# Nanobody mutations against an EFTu/EF1A domain protein

The target is a translation elongation factor EFTu/EF1A C-terminal domain-containing protein from Bacteroidota.

Target sequence: METKQADFIATLTYRTKEQGGRKTAAVSGYRPQVKFDFDEMQTSGQQTFIDRKLVFPGDTVDAEIKIIAVEYFENKLTEGMEFKFMEGPTTIGTGKIKHILNERLKKASR

Starting nanobody, numbered sequentially along the chain: QVQLQESGGGLVQPGSSLRLSCAASGFTFSKRDMHWVRQAPGKGPEWVSSIDNKGRYTNYATSVKGRFSISRDNPSKTLYLQMNSLRPEDSAVYYCAAQHLGEENPGGGGIKYRGQGTQVTVSS

The two are predicted to dock like this:
């Protein structure tokens, strides 16, 4: 099926080097682990940056996000929801969901 | 050993053109996406342009689109940046950089290698 279809668009804020983030720029295709507050589980989340190919520590950028474990997060995401993205135990930055594109992930109205 | 050497900078007037070159050695140039990054005094690095390993796809920062053109010649292992209609705000040290391939995390390897840079100064 369409492996390049993004699951959601998020605004990402990369920590500075001084805040303990990356020492070097990330390139589109970077897929750190994504962690949502509602769950201890993490999933790989590929970032495709909008309007640029490189993001430097300290930058804020909008990006398309594609997560691996969609089934695990079905019906759990909302626009405006915040998350962290990680390399191992290290938080590299934070994100805020702007638009959910994969309807499977969208938290249902009750 | 990876080596990148930028050249072609100089002091020019607004509206001028310059062509930057980047000579690469110590890695398989034709397998690496390449980038131009610039840094003005007292400011952080700013992405300028990118080109894929085969030269098929290019991308530009909004501030330079339409004025700058990135190209590469894989046989000679050389990356280029043609800069037209230069403005004072283009003044910076320009670096070329090779994308590091992270096998399990593409893009996560970042920009590991860059040269020492070439100064571009645009002033009246």
């Amino acid at each position: 099926m369409e492996t390049k279809q993004a699951d959601f668009i998020a605004t990402l804020t990369y920590r500075t080097k001084e805040q303990g983030g990356r020492k070097t720029a990330a390139v589109s295709g970077y897929r750190p682990q994504v962690k949502f507050d509602f769950d201890e589980m993490q999933t790989s989340g590929q970032q495709t940056f909008i309007d640029r190919k490189l993001v430097f520590p300290g930058d804020t950028v909008d990006a398309e996000i594609k997560i691996i474990a969609v089934e695990y997060f079905e019906n759990k995401l909302t626009e405006g929801m915040e998350f962290k993205f990680m390399e191992g135990p290290t938080t590299i930055g934070t994100g805020k969901i702007k638009h959910i594109l994969n309807e499977r992930l969208k938290k249902a109205s009750r | 050993q990876v080596q990148l050497q930028e050249s072609g900078g100089g002091l020019v007037q607004p509206g001028s053109s310059l062509r930057l070159s980047c000579a690469a050695s110590g890695f398989t140039f034709s397998k690496r996406d390449m980038h131009w990054v610039r840094q003005a005094p007292g400011k952080g690095p700013e992405w300028v342009s990118s080109i894929d390993n085969k030269g098929r796809y290019t991308n530009y920062a909004t501030s330079v689109k339409g004025r700058f053109s990135i190209s590469r010649d894989n046989p000679s292992k050389t990356l280029y940046l043609q800069m037209n209609s230069l403005r004072p705000e283009d003044s910076a040290v320009y670096y070329c950089a090779a994308q590091h391939l992270g096998e399990e995390n593409p893009g996560g390897g970042g920009i590991k290698y860059r040269g020492q840079g070439t100064q571009v100064t645009v002033s009246s």

Every structure and every effect on binding here is computed, not measured, with outcomes reflecting how a prediction rates the interface.

## Valine in place of Gly110

Q: What does valine in place of Gly110, in the binder's CDR3 loop, do for the starting design?

A: The candidate comes out far ahead in the prediction, and the mutation is kept. Glycine only grazes target Arg22, Thr24 and Ala25, whereas valine packs against target Arg22 and Tyr30.

The loop's hydrogen bonds also shift. Binder Pro106 and Gly107 lose their backbone bonds to the target, Gly109 gains one to target Val27, and Ile111 gains bonds to target Thr24 and Ala25. Valine's branched side chain may both bury surface and steady this arrangement.

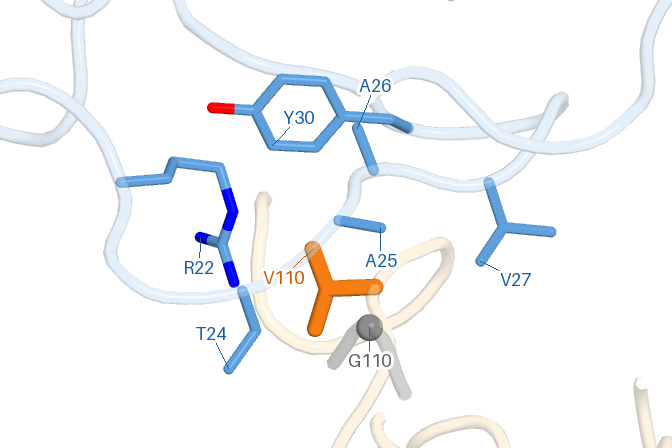
Valine (orange) in place of Gly110 (gray), with target residues including Arg22 and Tyr30 in blue. Each close-up shows one of several predicted models, with close polar atoms joined by dashes; the text goes by what most predictions agree on, which may be fewer bonds.

## Glutamate in place of Gln99

Q: With Val110 retained, how does glutamate in place of Gln99 fare in CDR3?

A: It falls behind in the prediction. Both side chains rest on target Val27, so the cost may come from putting a charge beside a hydrophobic residue.

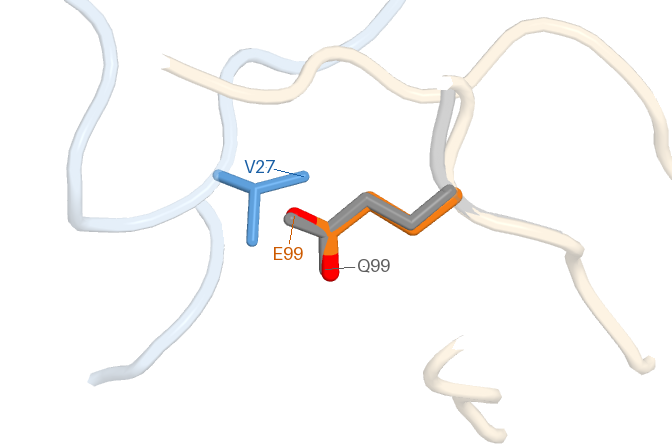
Glutamate in place of Gln99, beside target Val27.

## Phenylalanine in place of Asn105

Q: What follows from phenylalanine in place of Asn105, further along CDR3?

A: The prediction puts it far behind. Asparagine only brushes target Arg31, which does little to explain the drop, and the candidate has no reliable bound position.

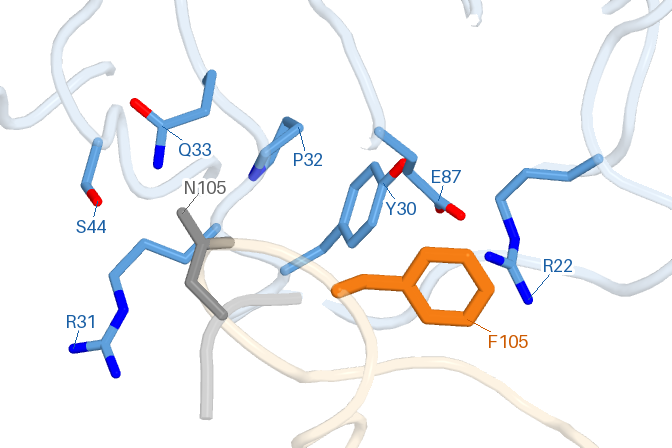
Phenylalanine in place of Asn105, overlaid on the earlier pose near target Tyr30 and Arg31.

## Proline in place of Gly109

Q: How does CDR3 respond to proline in place of Gly109?

A: This candidate lands far behind the best design so far. Glycine makes a backbone hydrogen bond with target Val27; with proline, the binding arrangement becomes uncertain. The loop, as it stands, may not accommodate the rigid ring.

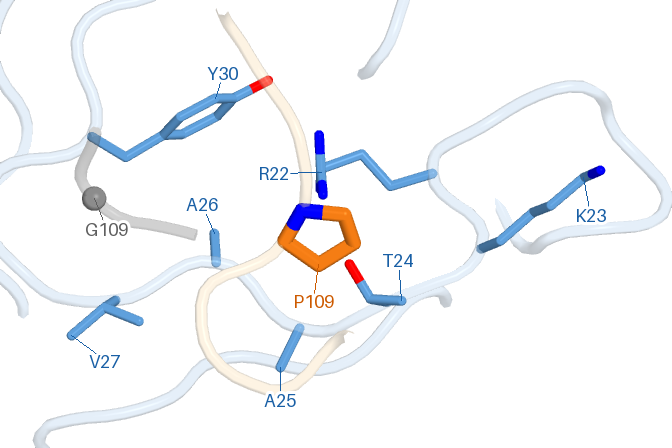
Proline in place of Gly109, overlaid on the earlier pose near target Val27 and Tyr30.

## Leucine in place of Gly109

Q: And what about leucine in place of Gly109?

A: It too comes out far behind, without a dependable placement on the target. A bulky side chain might disturb the backbone's close approach to target Val27.

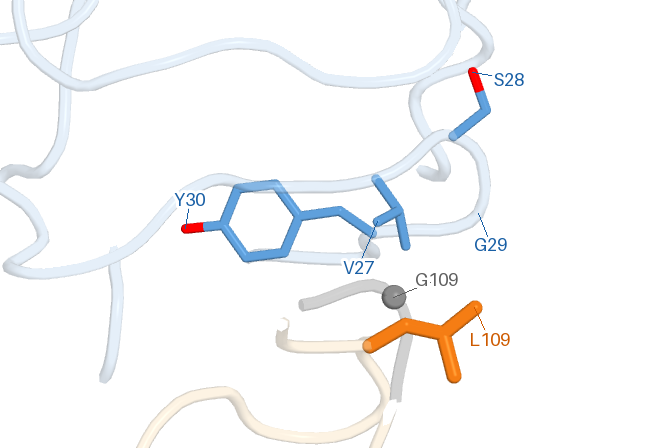
Leucine in place of Gly109, with target Val27 through Tyr30.

## Leucine in place of Ile111

Q: Does leucine in place of Ile111, an exchange of isomers in CDR3, matter?

A: Yes, it drops far behind in the prediction. Isoleucine nestles against target Ala25, Val27 and Leu54 while its backbone bonds to Thr24 and Ala25. Branching may matter here, but the leucine complex is too uncertain to show how.

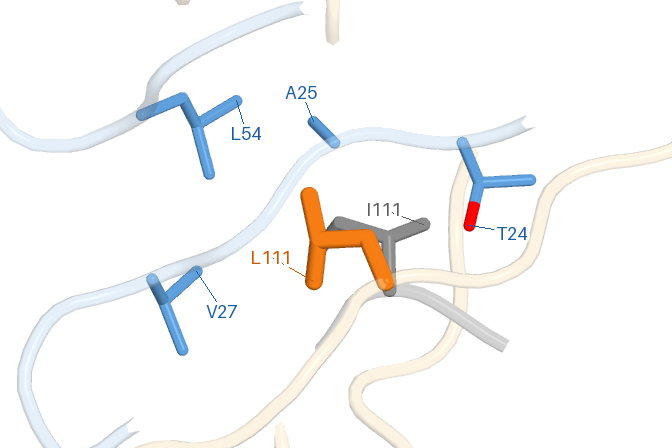
Leucine in place of Ile111, with target Ala25, Val27 and Leu54.

## Threonine in place of Gly108

Q: Where does threonine in place of Gly108, also in CDR3, leave the design?

A: Far behind in the prediction. Glycine skims target Tyr30, and threonine only skims Gly29, Tyr30 and Arg31, so contacts offer little explanation. The loop may need a backbone shape that glycine adopts most easily.

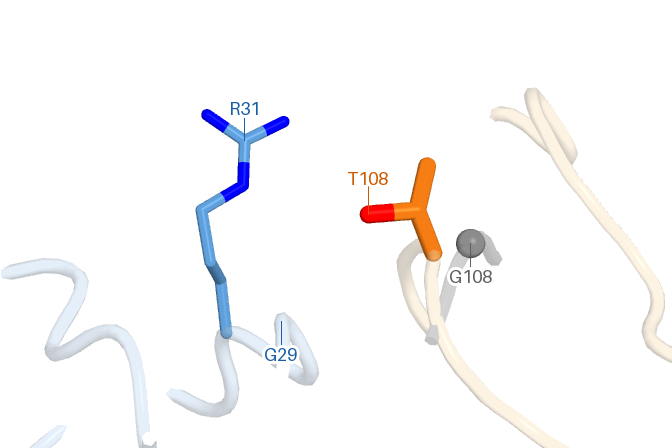
Threonine in place of Gly108, near target Gly29 and Arg31.

## Tyrosine in place of Gly107

Q: What happens one step earlier in the loop, with tyrosine in place of Gly107?

A: The candidate comes out ahead and becomes the best design so far. Glycine has no lasting contact with the target. Tyrosine lies against target Tyr30 and Glu87, pairs its backbone with that of Arg31, and hydrogen-bonds to the backbone of Gly88. A broad ring with a polar tip probably gives the loop another anchor.

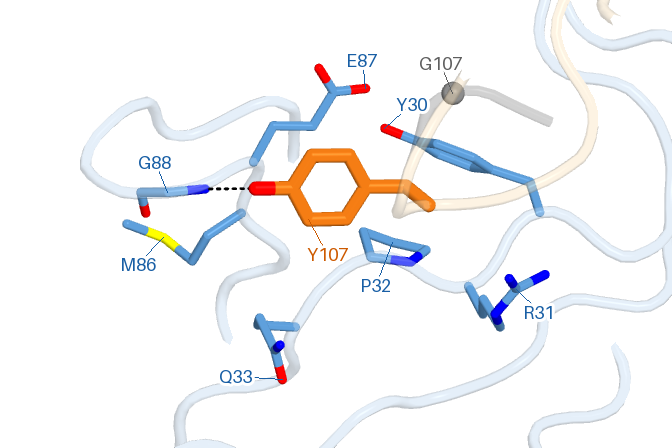
Tyrosine in place of Gly107, with the old binder overlaid on the new pose near target Tyr30, Arg31, Glu87 and Gly88.

## Leucine in place of Ile111, alongside Tyr107

Q: Now that the binder carries Tyr107 and Val110, how does leucine in place of Ile111 do?

A: Again it finishes far behind. Leucine keeps the backbone bonds and the packing against target Ala25 and Leu54, but loses Val27. Binder His35 also parts from target Leu54, and binder Trp47 from target Arg52, despite new contacts elsewhere in CDR3. Isoleucine's shape seems to fit this hydrophobic patch better.

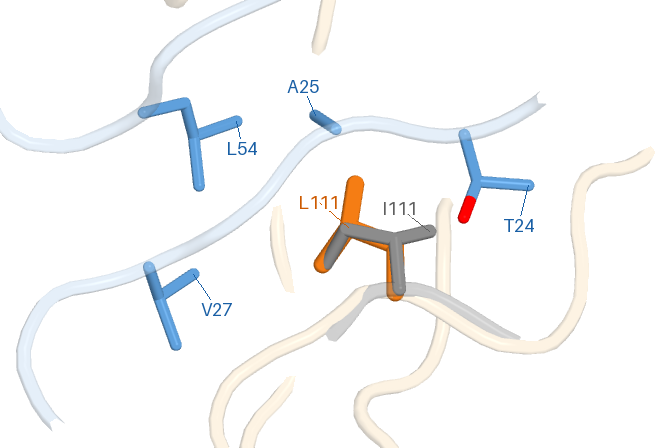
Leucine in place of Ile111, with target Thr24, Ala25, Val27 and Leu54.

## Lysine in place of Val110

Q: What is the effect of lysine in place of Val110 in the binder?

A: The prediction places it far behind. Valine's packing against target Arg22 and Tyr30 gives way to glancing contact with Arg22, Ala25 and Val27. A flexible, positive side chain probably sits poorly beside arginine.

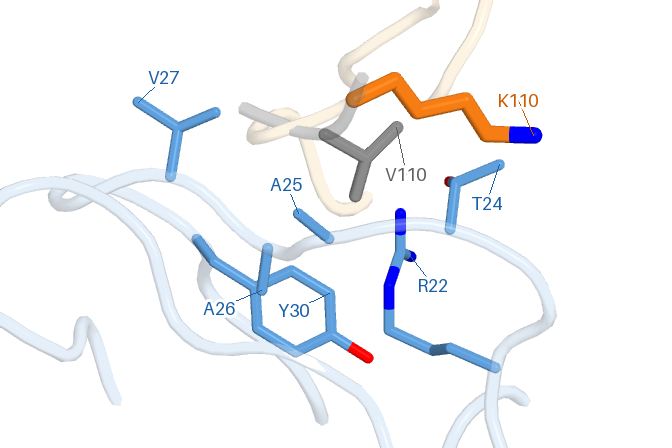
Lysine in place of Val110, with target Arg22, Ala25, Val27 and Tyr30.

## Tyrosine in place of His35

Q: Over in CDR1, how does tyrosine in place of His35 compare?

A: It comes out behind. Tyrosine keeps histidine's contact with target Leu54 and adds Val27, while binder Asn59 gains packing against target Lys53. These added contacts do not explain the setback.

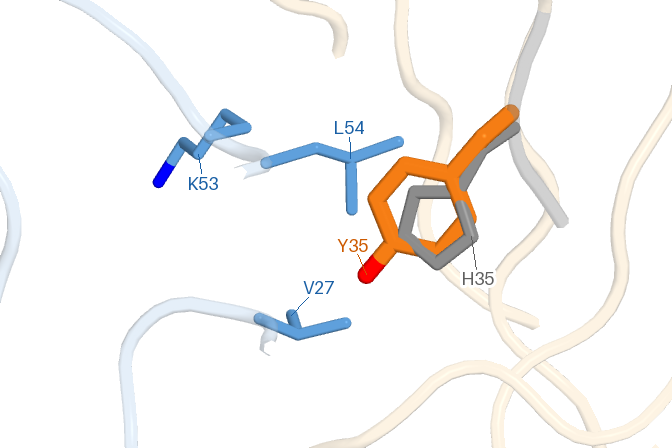
Tyrosine in place of His35, with target Val27, Lys53 and Leu54.

## Glutamine in place of His35

Q: What if the binder has glutamine in place of His35?

A: It trails far behind in the prediction, with no trustworthy bound structure. Histidine's compact ring may fit against target Leu54 better than either a flexible amide or a larger ring.

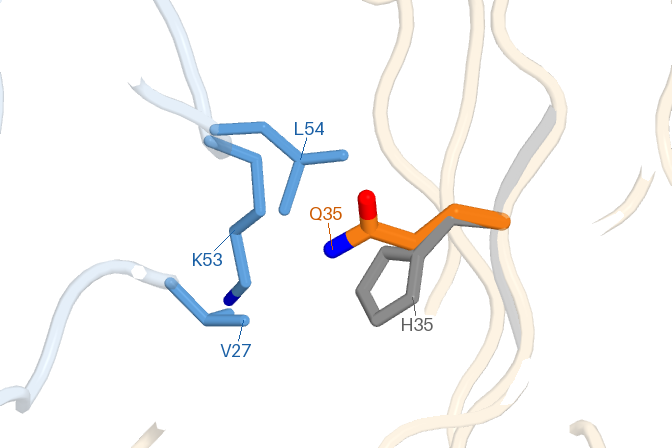
Glutamine in place of His35, overlaid on the earlier pose near target Val27 and Leu54.

## Proline in place of Gly109, alongside Tyr107

Q: How does proline in place of Gly109 fare in a binder with Tyr107?

A: It comes out ahead and is carried forward. Proline preserves the backbone hydrogen bond with target Val27 and adds packing against Val27, Gly29 and Tyr30. Only Tyr107 separates this candidate from the earlier proline one, so the tyrosine may hold the loop in a shape that suits the ring.

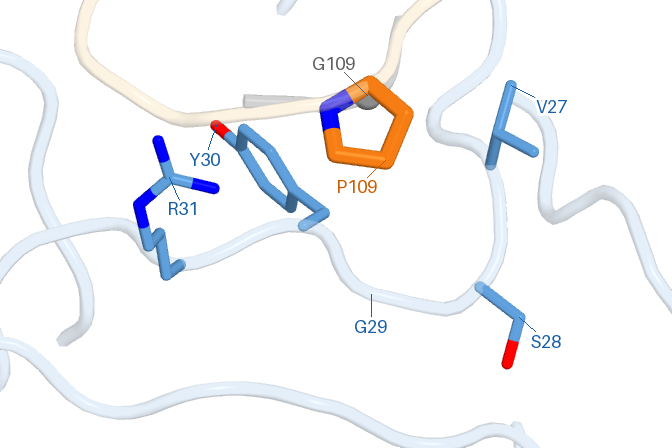
Proline in place of Gly109, with target Val27, Gly29 and Tyr30.

## Proline in place of Gly108

Q: Next to binder Pro109, what does proline in place of Gly108 do?

A: It sends the candidate far behind. Glycine only grazes target Arg31, yet with proline the binder cannot be placed reliably. Together with the threonine result, this suggests a need for glycine's backbone freedom.

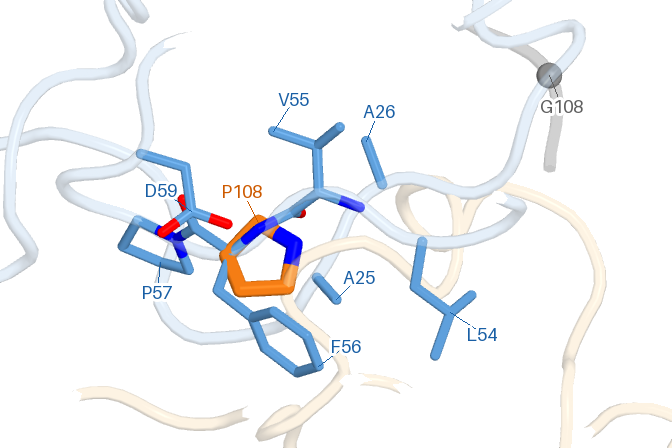
Proline in place of Gly108, overlaid on the earlier pose with target Ala25, Leu54 and Phe56.

## Serine in place of Asn59

Q: How does serine in place of Asn59, in CDR2, affect the prediction?

A: The candidate comes out about level, and asparagine stays. Either residue makes only faint contact with target Lys53, so little seems at stake.

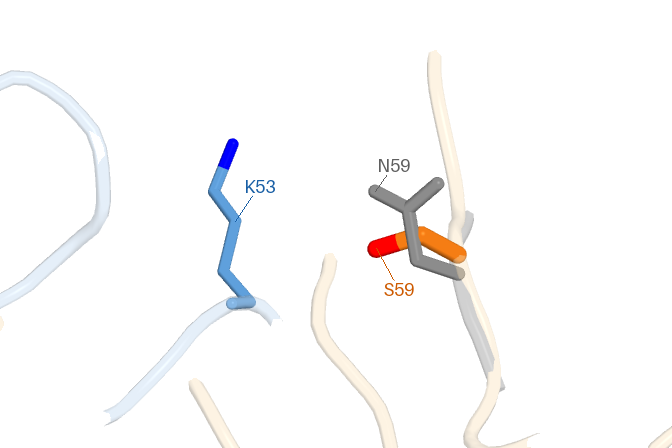
Serine in place of Asn59, beside target Lys53.

## Arginine in place of Tyr107

Q: What comes of arginine in place of Tyr107 in CDR3?

A: It ends up far behind the best design so far. Tyrosine packs against target Tyr30, Pro32 and Glu87, whereas arginine yields no convincing complex. Although arginine could in principle pair with Glu87, the aromatic ring appears to matter more.

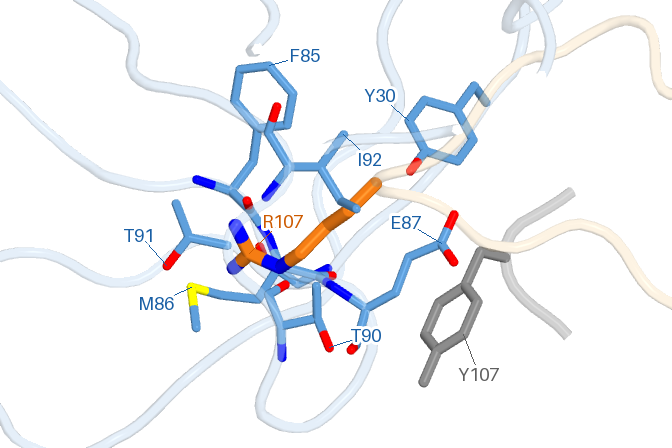
Arginine in place of Tyr107, overlaid on the earlier pose near target Tyr30 and Glu87.

## The overall best design and what the target wants

The best design has tyrosine in place of Gly107, proline in place of Gly109 and valine in place of Gly110. It comes out far ahead of the start, with a confidently predicted interface.

Final sequence: QVQLQESGGGLVQPGSSLRLSCAASGFTFSKRDMHWVRQAPGKGPEWVSSIDNKGRYTNYATSVKGRFSISRDNPSKTLYLQMNSLRPEDSAVYYCAAQHLGEENPYGPVIKYRGQGTQVTVSS

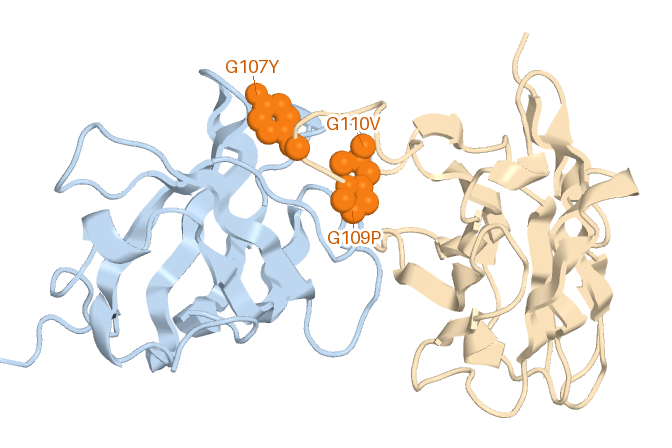
The whole final complex, with the target pale blue, the binder pale orange and side chains that differ from the start as orange spheres.

The predictions favor a CDR3 whose backbone hydrogen-bonds to target Thr24, Ala25, Val27 and Arg31 while its side chains cover the neighboring surface. Binder Tyr107, Pro109 and Val110 supply an aromatic ring, a rigid ring and a small branched hydrophobe around target Tyr30, with proline favored only once Tyr107 is present. Binder Ile111 fits target Ala25, Val27 and Leu54.

Around this core, the binder's neutral Gln99 meets target Val27, and its compact His35 meets target Leu54. The framework, which no candidate varies, sets Val37 and Pro45 against target Phe56, and Trp47 against target Arg52, Lys53 and Leu54.

In the binder, the predictions favor keeping Gly108 and His35, and avoiding phenylalanine at 105, leucine at 109 or 111, and the charged replacements tried at 99, 107 and 110.